Q: The target is uS11, a protein of the small ribosomal subunit, from a Berkelbacteria bacterium.

Target sequence: MAPTSSKKTKKHIKLPKARVYIHTSFNNTIITITDLNGNAYGFASAGTCGYKGTRKATPYAATVTANAIIDKLKNFGTNEIEIYISGVGVGRDTALRAFANSGLTIAAIKDRTPIAFNGPRPKKPRRV

Starting design, a two-helix minibinder: GEEELLDAYQRLFEEFARKLKRRAAEVGGDDEGIEDSVFELLEEFERLMDIEEEKYFEEERRNQ

This is the structural model for those sequences.
């Protein structure tokens, strides 16, 4: 069996372009880093940043979570990201703002918030 | 303790990564398929993290 250094190649992690998935819910913010092929490189959440209970559902916790991801991206040598965001949690806009202020080039922002918003509730009276 | 909770988070992330890799292979690298898979798995990941957090805080209260 030839010697292999496959595990050693982790030292050569270069991720110049990354995908960042921001998932916000009522209780939490979770952000993950992947490449273009579906390989996950890291994650952060309010819980991994030390927030507990209701404090996880604050804009500040979302900012700290986003900054943790930004640090990881910079360590990977990332210059450009695509942001995919889903959810309507409190930290949604705050996390996006942190990435916008990070110095990373944002190539795209895609909102994958569920389509349930289609509520055709228009009780539009025909005559009046 | 906290170390056990952090270990649980890491195990859950590794399972997420493994499932995503499998899903990405199944969709042949299709970008929309990968995106759908990520968000589906993230919802599961969040739920599992919440469960582990509840176990940790329950144990912490008993140890106080």
């Amino acid at each position: 069996m030839a010697p292999t250094s496959s595990k050693k190649t982790k030292k050569h992690i270069k991720l110049p372009k990354a995908r960042v998935y921001i998932h916000t819910s009522f209780n939490n913010t979770i952000i993950t880093i992947t490449d273009l092929n579906g390989n996950a490189y890291g994650f952060a959440s309010a819980g991994t940043c030390g927030y507990k209970g209701t404090r996880k559902a604050t804009p500040y916790a979302a900012t700290v979570t986003a900054n943790a991801i930004i640090d990881k991206l910079k360590n990977f040598g990332t210059n450009e990201i695509e942001i995919y965001i889903s959810g309507v949690g409190v930290g949604r806009d705050t996390a996006l703002r942190a990435f916008a202020n990070s110095g990373l080039t944002i190539a795209a922002i895609k909102d994958r918030t569920p389509i349930a918003f289609n509520g055709p509730r228009p009780k539009k009276p025909r005559r009046v | 303790g906290e170390e056990e909770l952090l270990d649980a988070y890491q195990r859950l992330f590794e399972e997420f990564a493994r499932k995503l890799k499998r899903r990405a292979a199944e969709v042949g690298g299709d970008d929309e398929g990968i995106e759908d898979s990520v968000f589906e798995l993230l919802e599961e990941f969040e739920r599992l993290m919440d469960i582990e957090e509840e176990k940790y805080f329950e144990e912490e209260r008993r140890n106080q």

Where does it sit?

A: Across the target's strands, which carry R19, Y21, H23, F43 and Y84, reaching out to K52, K56 and R112. All structures and outcomes here are computed, and experiments might show otherwise.

Q: Evaluate the binder replacements E2M+L20G+D31W+D36H: better, worse or equivalent? E2 grazes target K52, L20 rests on G38, and D31 and D36 form salt bridges with R19 and R112.

A: Predicted to be far worse. W31 lies against target R19 and the L36–G38 stretch, while the other new residues hold nothing. Losing the loop contact and both salt bridges together may be the cost.

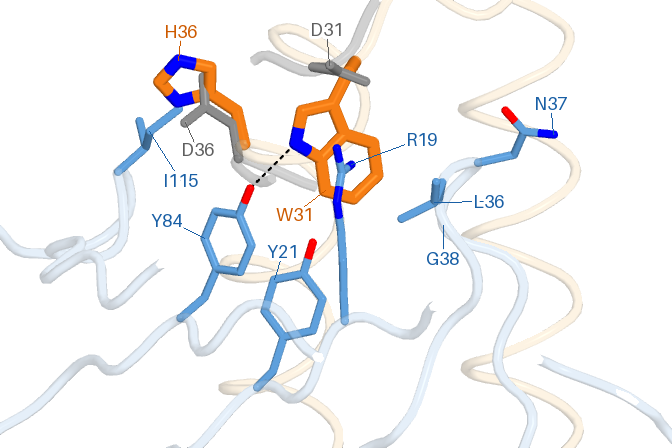
D31W+D36H near target R19, L36 and Y84, with old side chains gray, new ones orange and target residues blue. Only one of the repeated predictions is pictured each time, with dashes for its possible hydrogen bonds; some don't hold up in repeat predictions, and the text doesn't count them.

Q: Is F13W+E46R beneficial? F13 covers target A40, G42 and F43; E46 hydrogen-bonds to H23 and S25.

A: No, it is predicted to be detrimental. W13 keeps its patch and adds target T32, but R46 loses the hydrogen bonds. Arginine may also suit this positively charged target poorly.

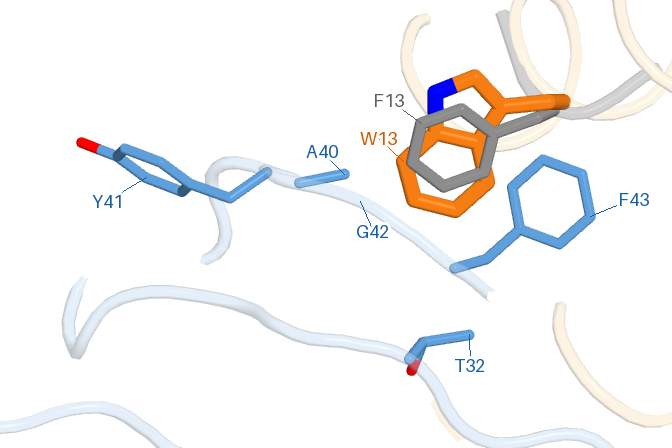
F13W beside target T32, A40 and F43.

Q: How does Q10F+F13L+E35R+F45R fare against the best design so far? Q10 brushes target F43, F13 and F45 press against it, and E35 pairs with K110 and R112.

A: Far worse in the prediction, with no reliable placement. Stripping aromatic cover from target F43 and reversing a charge are both plausible causes.

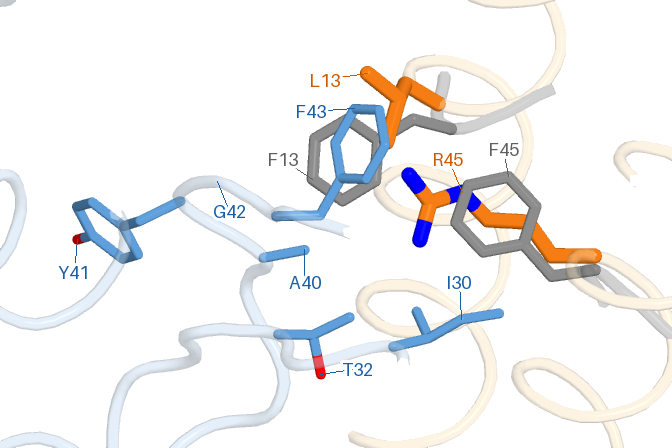
F13L+F45R overlaid on the earlier pose, near target I30, A40 and F43.

Q: Is D31N+E43N better, worse or equivalent? D31 pairs with target R19, and E43 skims H23.

A: Equivalent, as modelled. N31 only grazes target R19 and L36, while N43 hydrogen-bonds to H23. The salt bridge seems dispensable, or the new bond compensates.

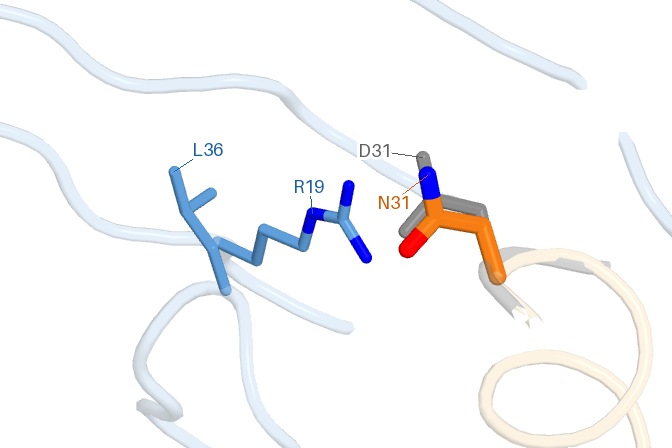
D31N beside target R19 and L36.

Q: Does F13I+K21L+V38L+F45V help? Both phenylalanines touch target F43, K21 hydrogen-bonds to N39, and V38 rests on Y21.

A: No, it is predicted to be far worse, and its position is uncertain. Small branched side chains may replace flat rings poorly, though no replacement is tested alone.

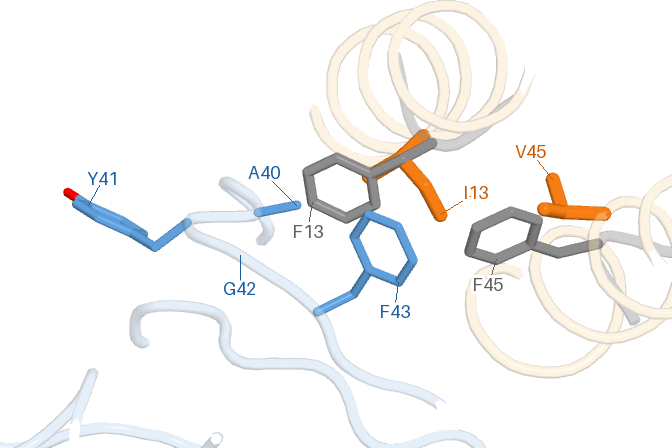
F13I+F45V overlaid on the earlier pose, near target A40, G42 and F43.

Q: How does D31N+D36E fare? The aspartates pair with target R19 and R112.

A: About equally, by prediction. N31 hydrogen-bonds to target R19, and E36 only brushes R112, suggesting neither original salt bridge is essential.

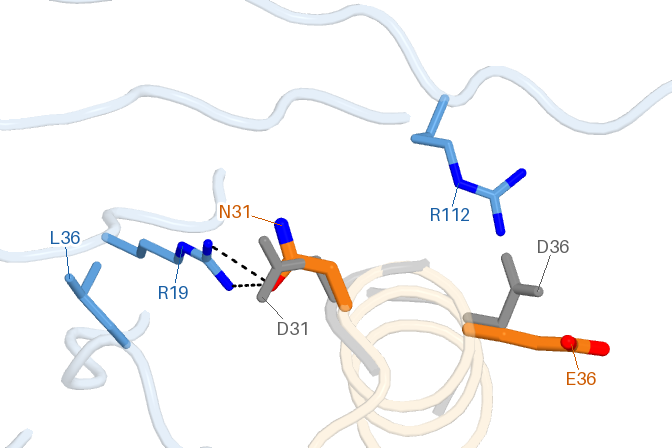
D31N+D36E with target R19, L36 and R112.

Q: Evaluate E2L+Y9N+F45M+E46W. E2 skims target K52, Y9 lies on T48, F45 on F43, and E46 bonds to H23 and S25.

A: Predicted to be equivalent. L2 grazes target G47, N9 meets F43 and T48, M45 brushes T32, and W46 covers H23, I30 and S86. That packing may offset the lost hydrogen bonds.

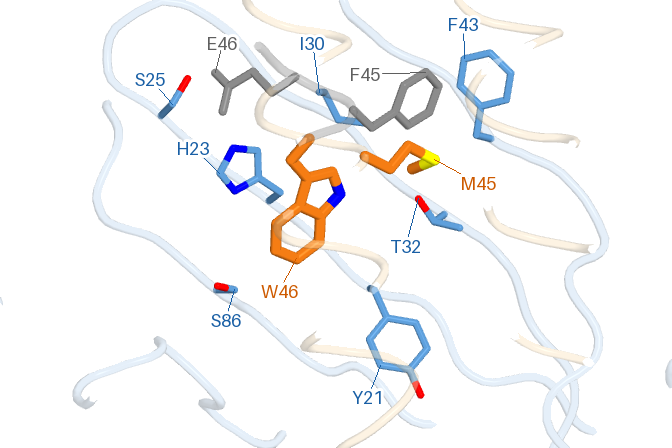
E46W+F45M near target H23, I30, F43 and S86.

Q: Is E2D+E35L beneficial? E2 brushes target K52; E35 hydrogen-bonds to Y84 and pairs with K110 and R112.

A: No, it is predicted to be inconsequential. D2 still brushes target K52, and L35 nestles against Y21 and Y84, apparently trading charge pairing for hydrophobic contact.

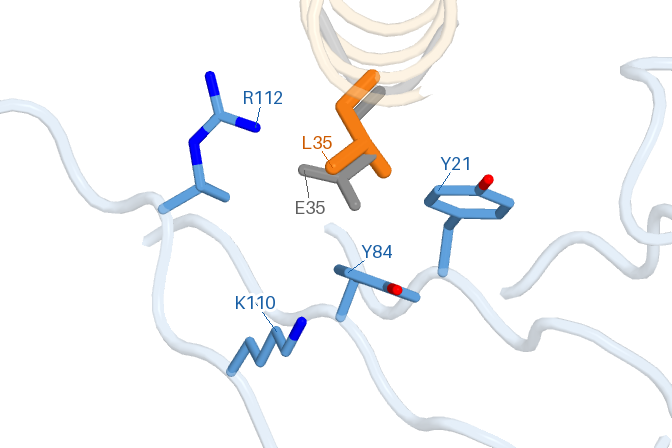
E35L among target Y21, Y84, K110 and R112.

Q: How does F13M+E60K fare? F13 covers target A40, G42 and F43; E60 has no lasting partner.

A: Far worse in the model, with no dependable pose. Losing the ring is the likelier cause, although added positive charge could contribute.

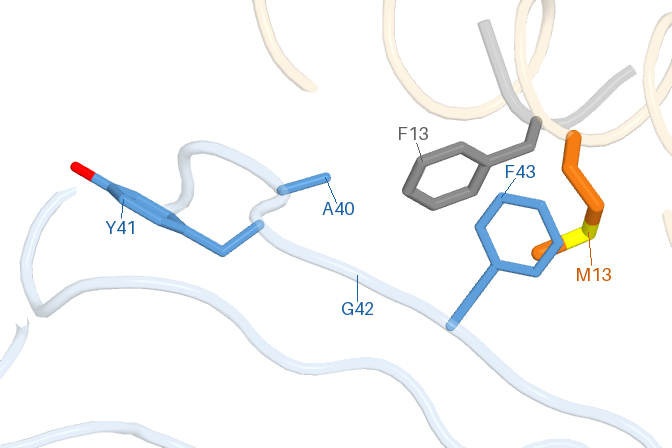
F13M beside target A40, G42 and F43.

Q: Evaluate G33A+F57L. G33 has no steady partner, and F57 leans on target K52.

A: A better binder by prediction, so it becomes the best design so far. A33 stays clear of the target and L57 grazes K52. Binder D50 now pairs with target K56, and binder E53 bonds to target G53's backbone. Alanine may steady the helix, or leucine may let it settle closer.

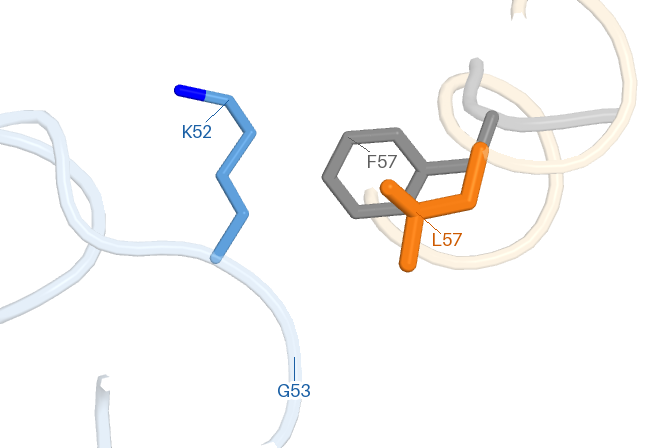
F57L near target K52 and G53.

Q: Does A17S+L20K+E35D+V38P help? A17 skims target A40, L20 meets G38, E35 engages Y84 and R112, and V38 touches Y21.

A: No, it is predicted to be far worse, without a trustworthy placement. Proline probably disrupts the second helix, though the others may contribute.

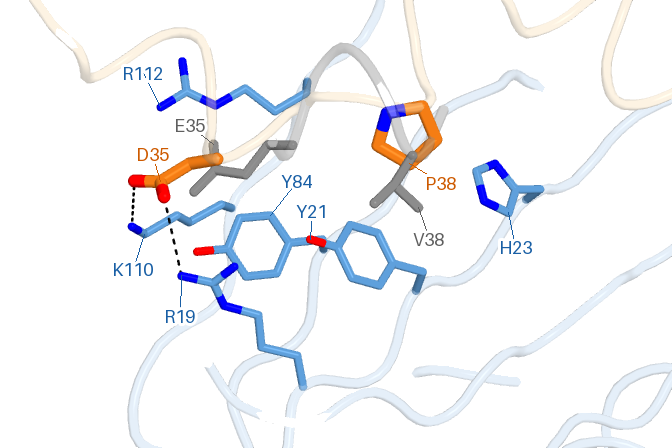
E35D+V38P near target Y21, Y84 and R112.

Q: How does D31S+S37A fare? D31 pairs with target R19; S37 has no steady contact.

A: It is predicted to fare better and is carried forward. S31 hydrogen-bonds to target R19, while binder E35 gains target Y21 and releases K110. A37 makes no lasting contact, so any contribution may be helix stability.

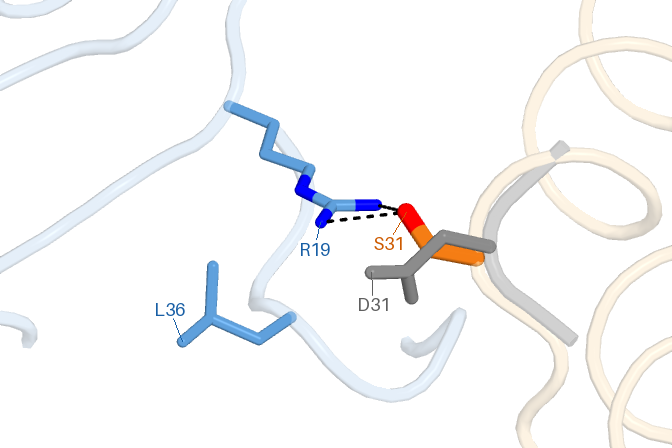
D31S beside target R19 and L36.

Q: Evaluate F39K+Y56L. F39 is surrounded by target Y21, Y84, I85, S86 and R112; Y56 rests on K52.

A: Worse, as computed. Neither new residue holds the target, and the binder shifts, its first helix losing target G47 and K52. Lysine probably cannot fill the ring's place, particularly beside an arginine.

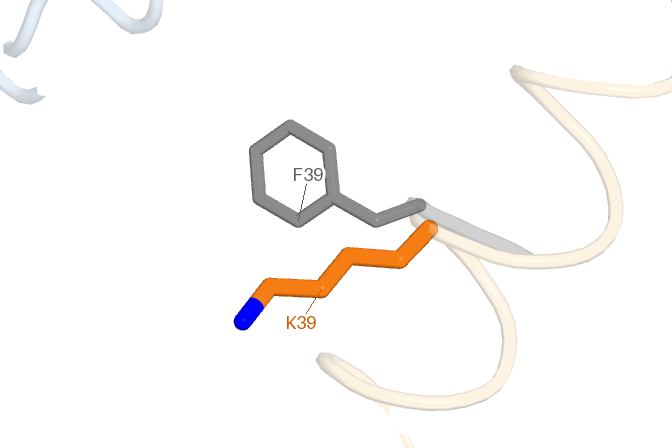
F39K, with the previous binder overlaid on the new pose.

Q: Is E35R+E43D beneficial? E35 lies on target Y21, bonds to Y84 and pairs with R112; E43 grazes H23.

A: No, it is predicted to be detrimental. D43 hydrogen-bonds to target H23, and R35 still touches both tyrosines but loses its polar bonds. Since leucine is tolerated there, repulsion from the target's nearby positive charges is the likelier problem.

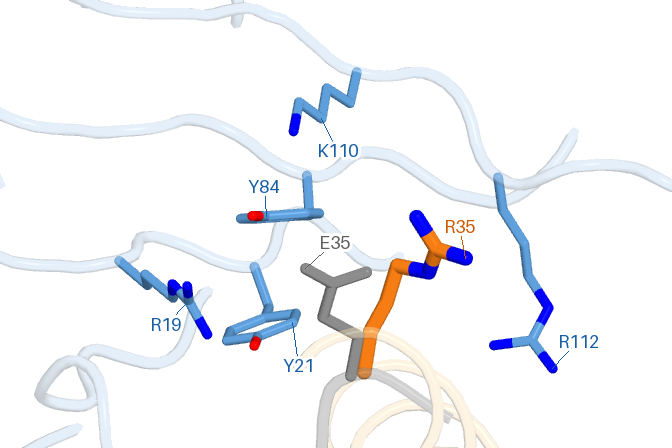
E35R among target R19, Y21, Y84 and R112.

Q: How does E3Q+L6F+F16W+F45L fare? E3 has no partner, L6 skims target G47 and T48, F16 covers T32 and A40, and F45 meets F43.

A: Better in the prediction, making it the best design so far. F6 sits on target T48, W16 keeps T32 and A40, L45 grazes I30, and Q3 stays free. Binder E35 also pairs with target R19. Larger rings may fill the interface more fully, but the credit cannot be divided.

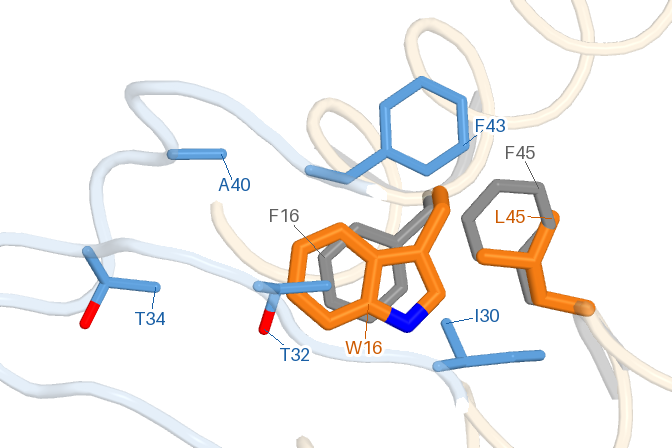
F16W+F45L near target I30, T32, A40 and F43.

Q: Evaluate F6G+F13R+L20R+L57S. F6 touches target T48, F13 spans A40, G42 and F43, L20 meets G38, and L57 brushes K52.

A: Predicted to be far worse. G6 and S57 lose contact, and R13 retains only target F43, although R20 bonds to G38's backbone. Lost hydrophobic packing and extra positive charge probably both hurt.

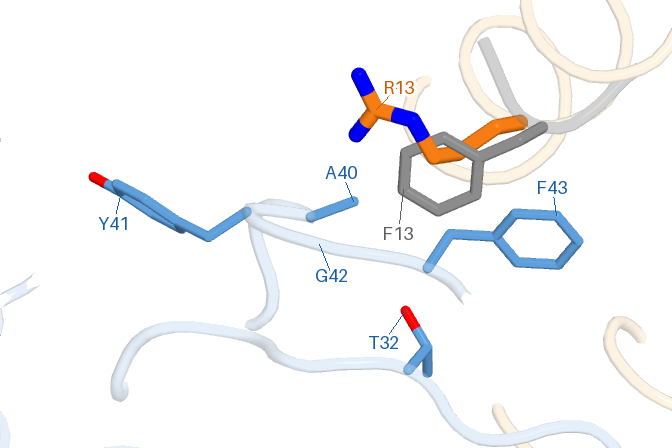
F13R beside target A40, G42 and F43.

Q: Does F6L+F39Y+L45F+E53M help? F6 meets target T48, F39 sits among Y21, H23, Y84–S86 and R112, L45 grazes I30, and E53 engages K52, G53 and K56.

A: No, it is predicted to be far worse. L6 keeps target T48 and F45 regains F43, but Y39 holds only S86 and R112, and M53 only K52. Tyrosine's hydroxyl may fit poorly, and the salt bridges to target K56 disappear too.

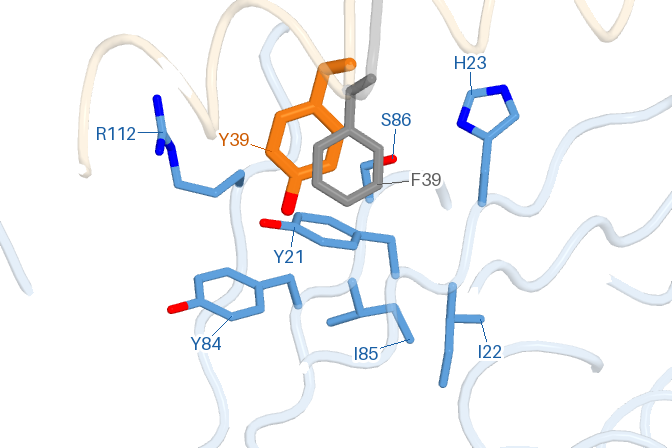
F39Y near target Y21, Y84, S86 and R112.

Q: Which design is best overall?

A: The one combining G33A+F57L, D31S+S37A and E3Q+L6F+F16W+F45L. It is predicted to bind far better than the start, with a confidently modelled interface.

Final sequence: GEQELFDAYQRLFEEWARKLKRRAAEVGGDSEAIEDAVFELLEELERLMDIEEEKYLEEERRNQ

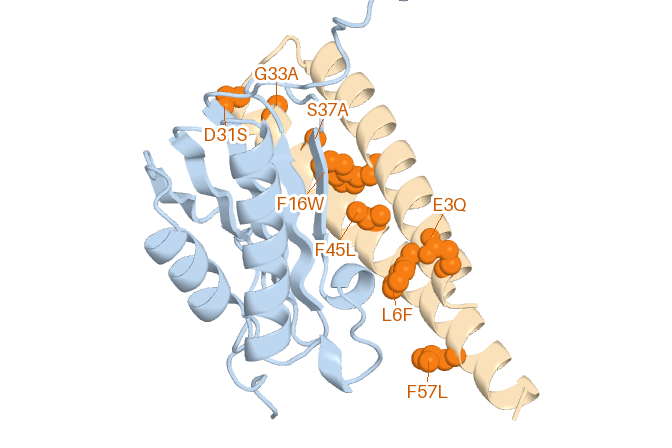
The final complex, target pale blue and binder pale orange, with changed side chains as orange spheres.

Q: What does this target want from a binder?

A: The predictions favor phenylalanine at binder position 13, over target A40, G42 and F43, and at 39, among target Y21, Y84 and R112. Every candidate changing either fares worse, though always alongside other replacements. Aromatics at 6 and 16 and leucine at 20 extend the packing.

Around that core, they favor acids at 50 and 53 facing target K56, serine at 31 beside R19, and helix-friendly alanines at 33 and 37. Positions 35 and 46 accept glutamate or suitable hydrophobic packing, and 45 needs no ring. They disfavor added positive charge, proline within a helix, and glycine in place of a packing side chain.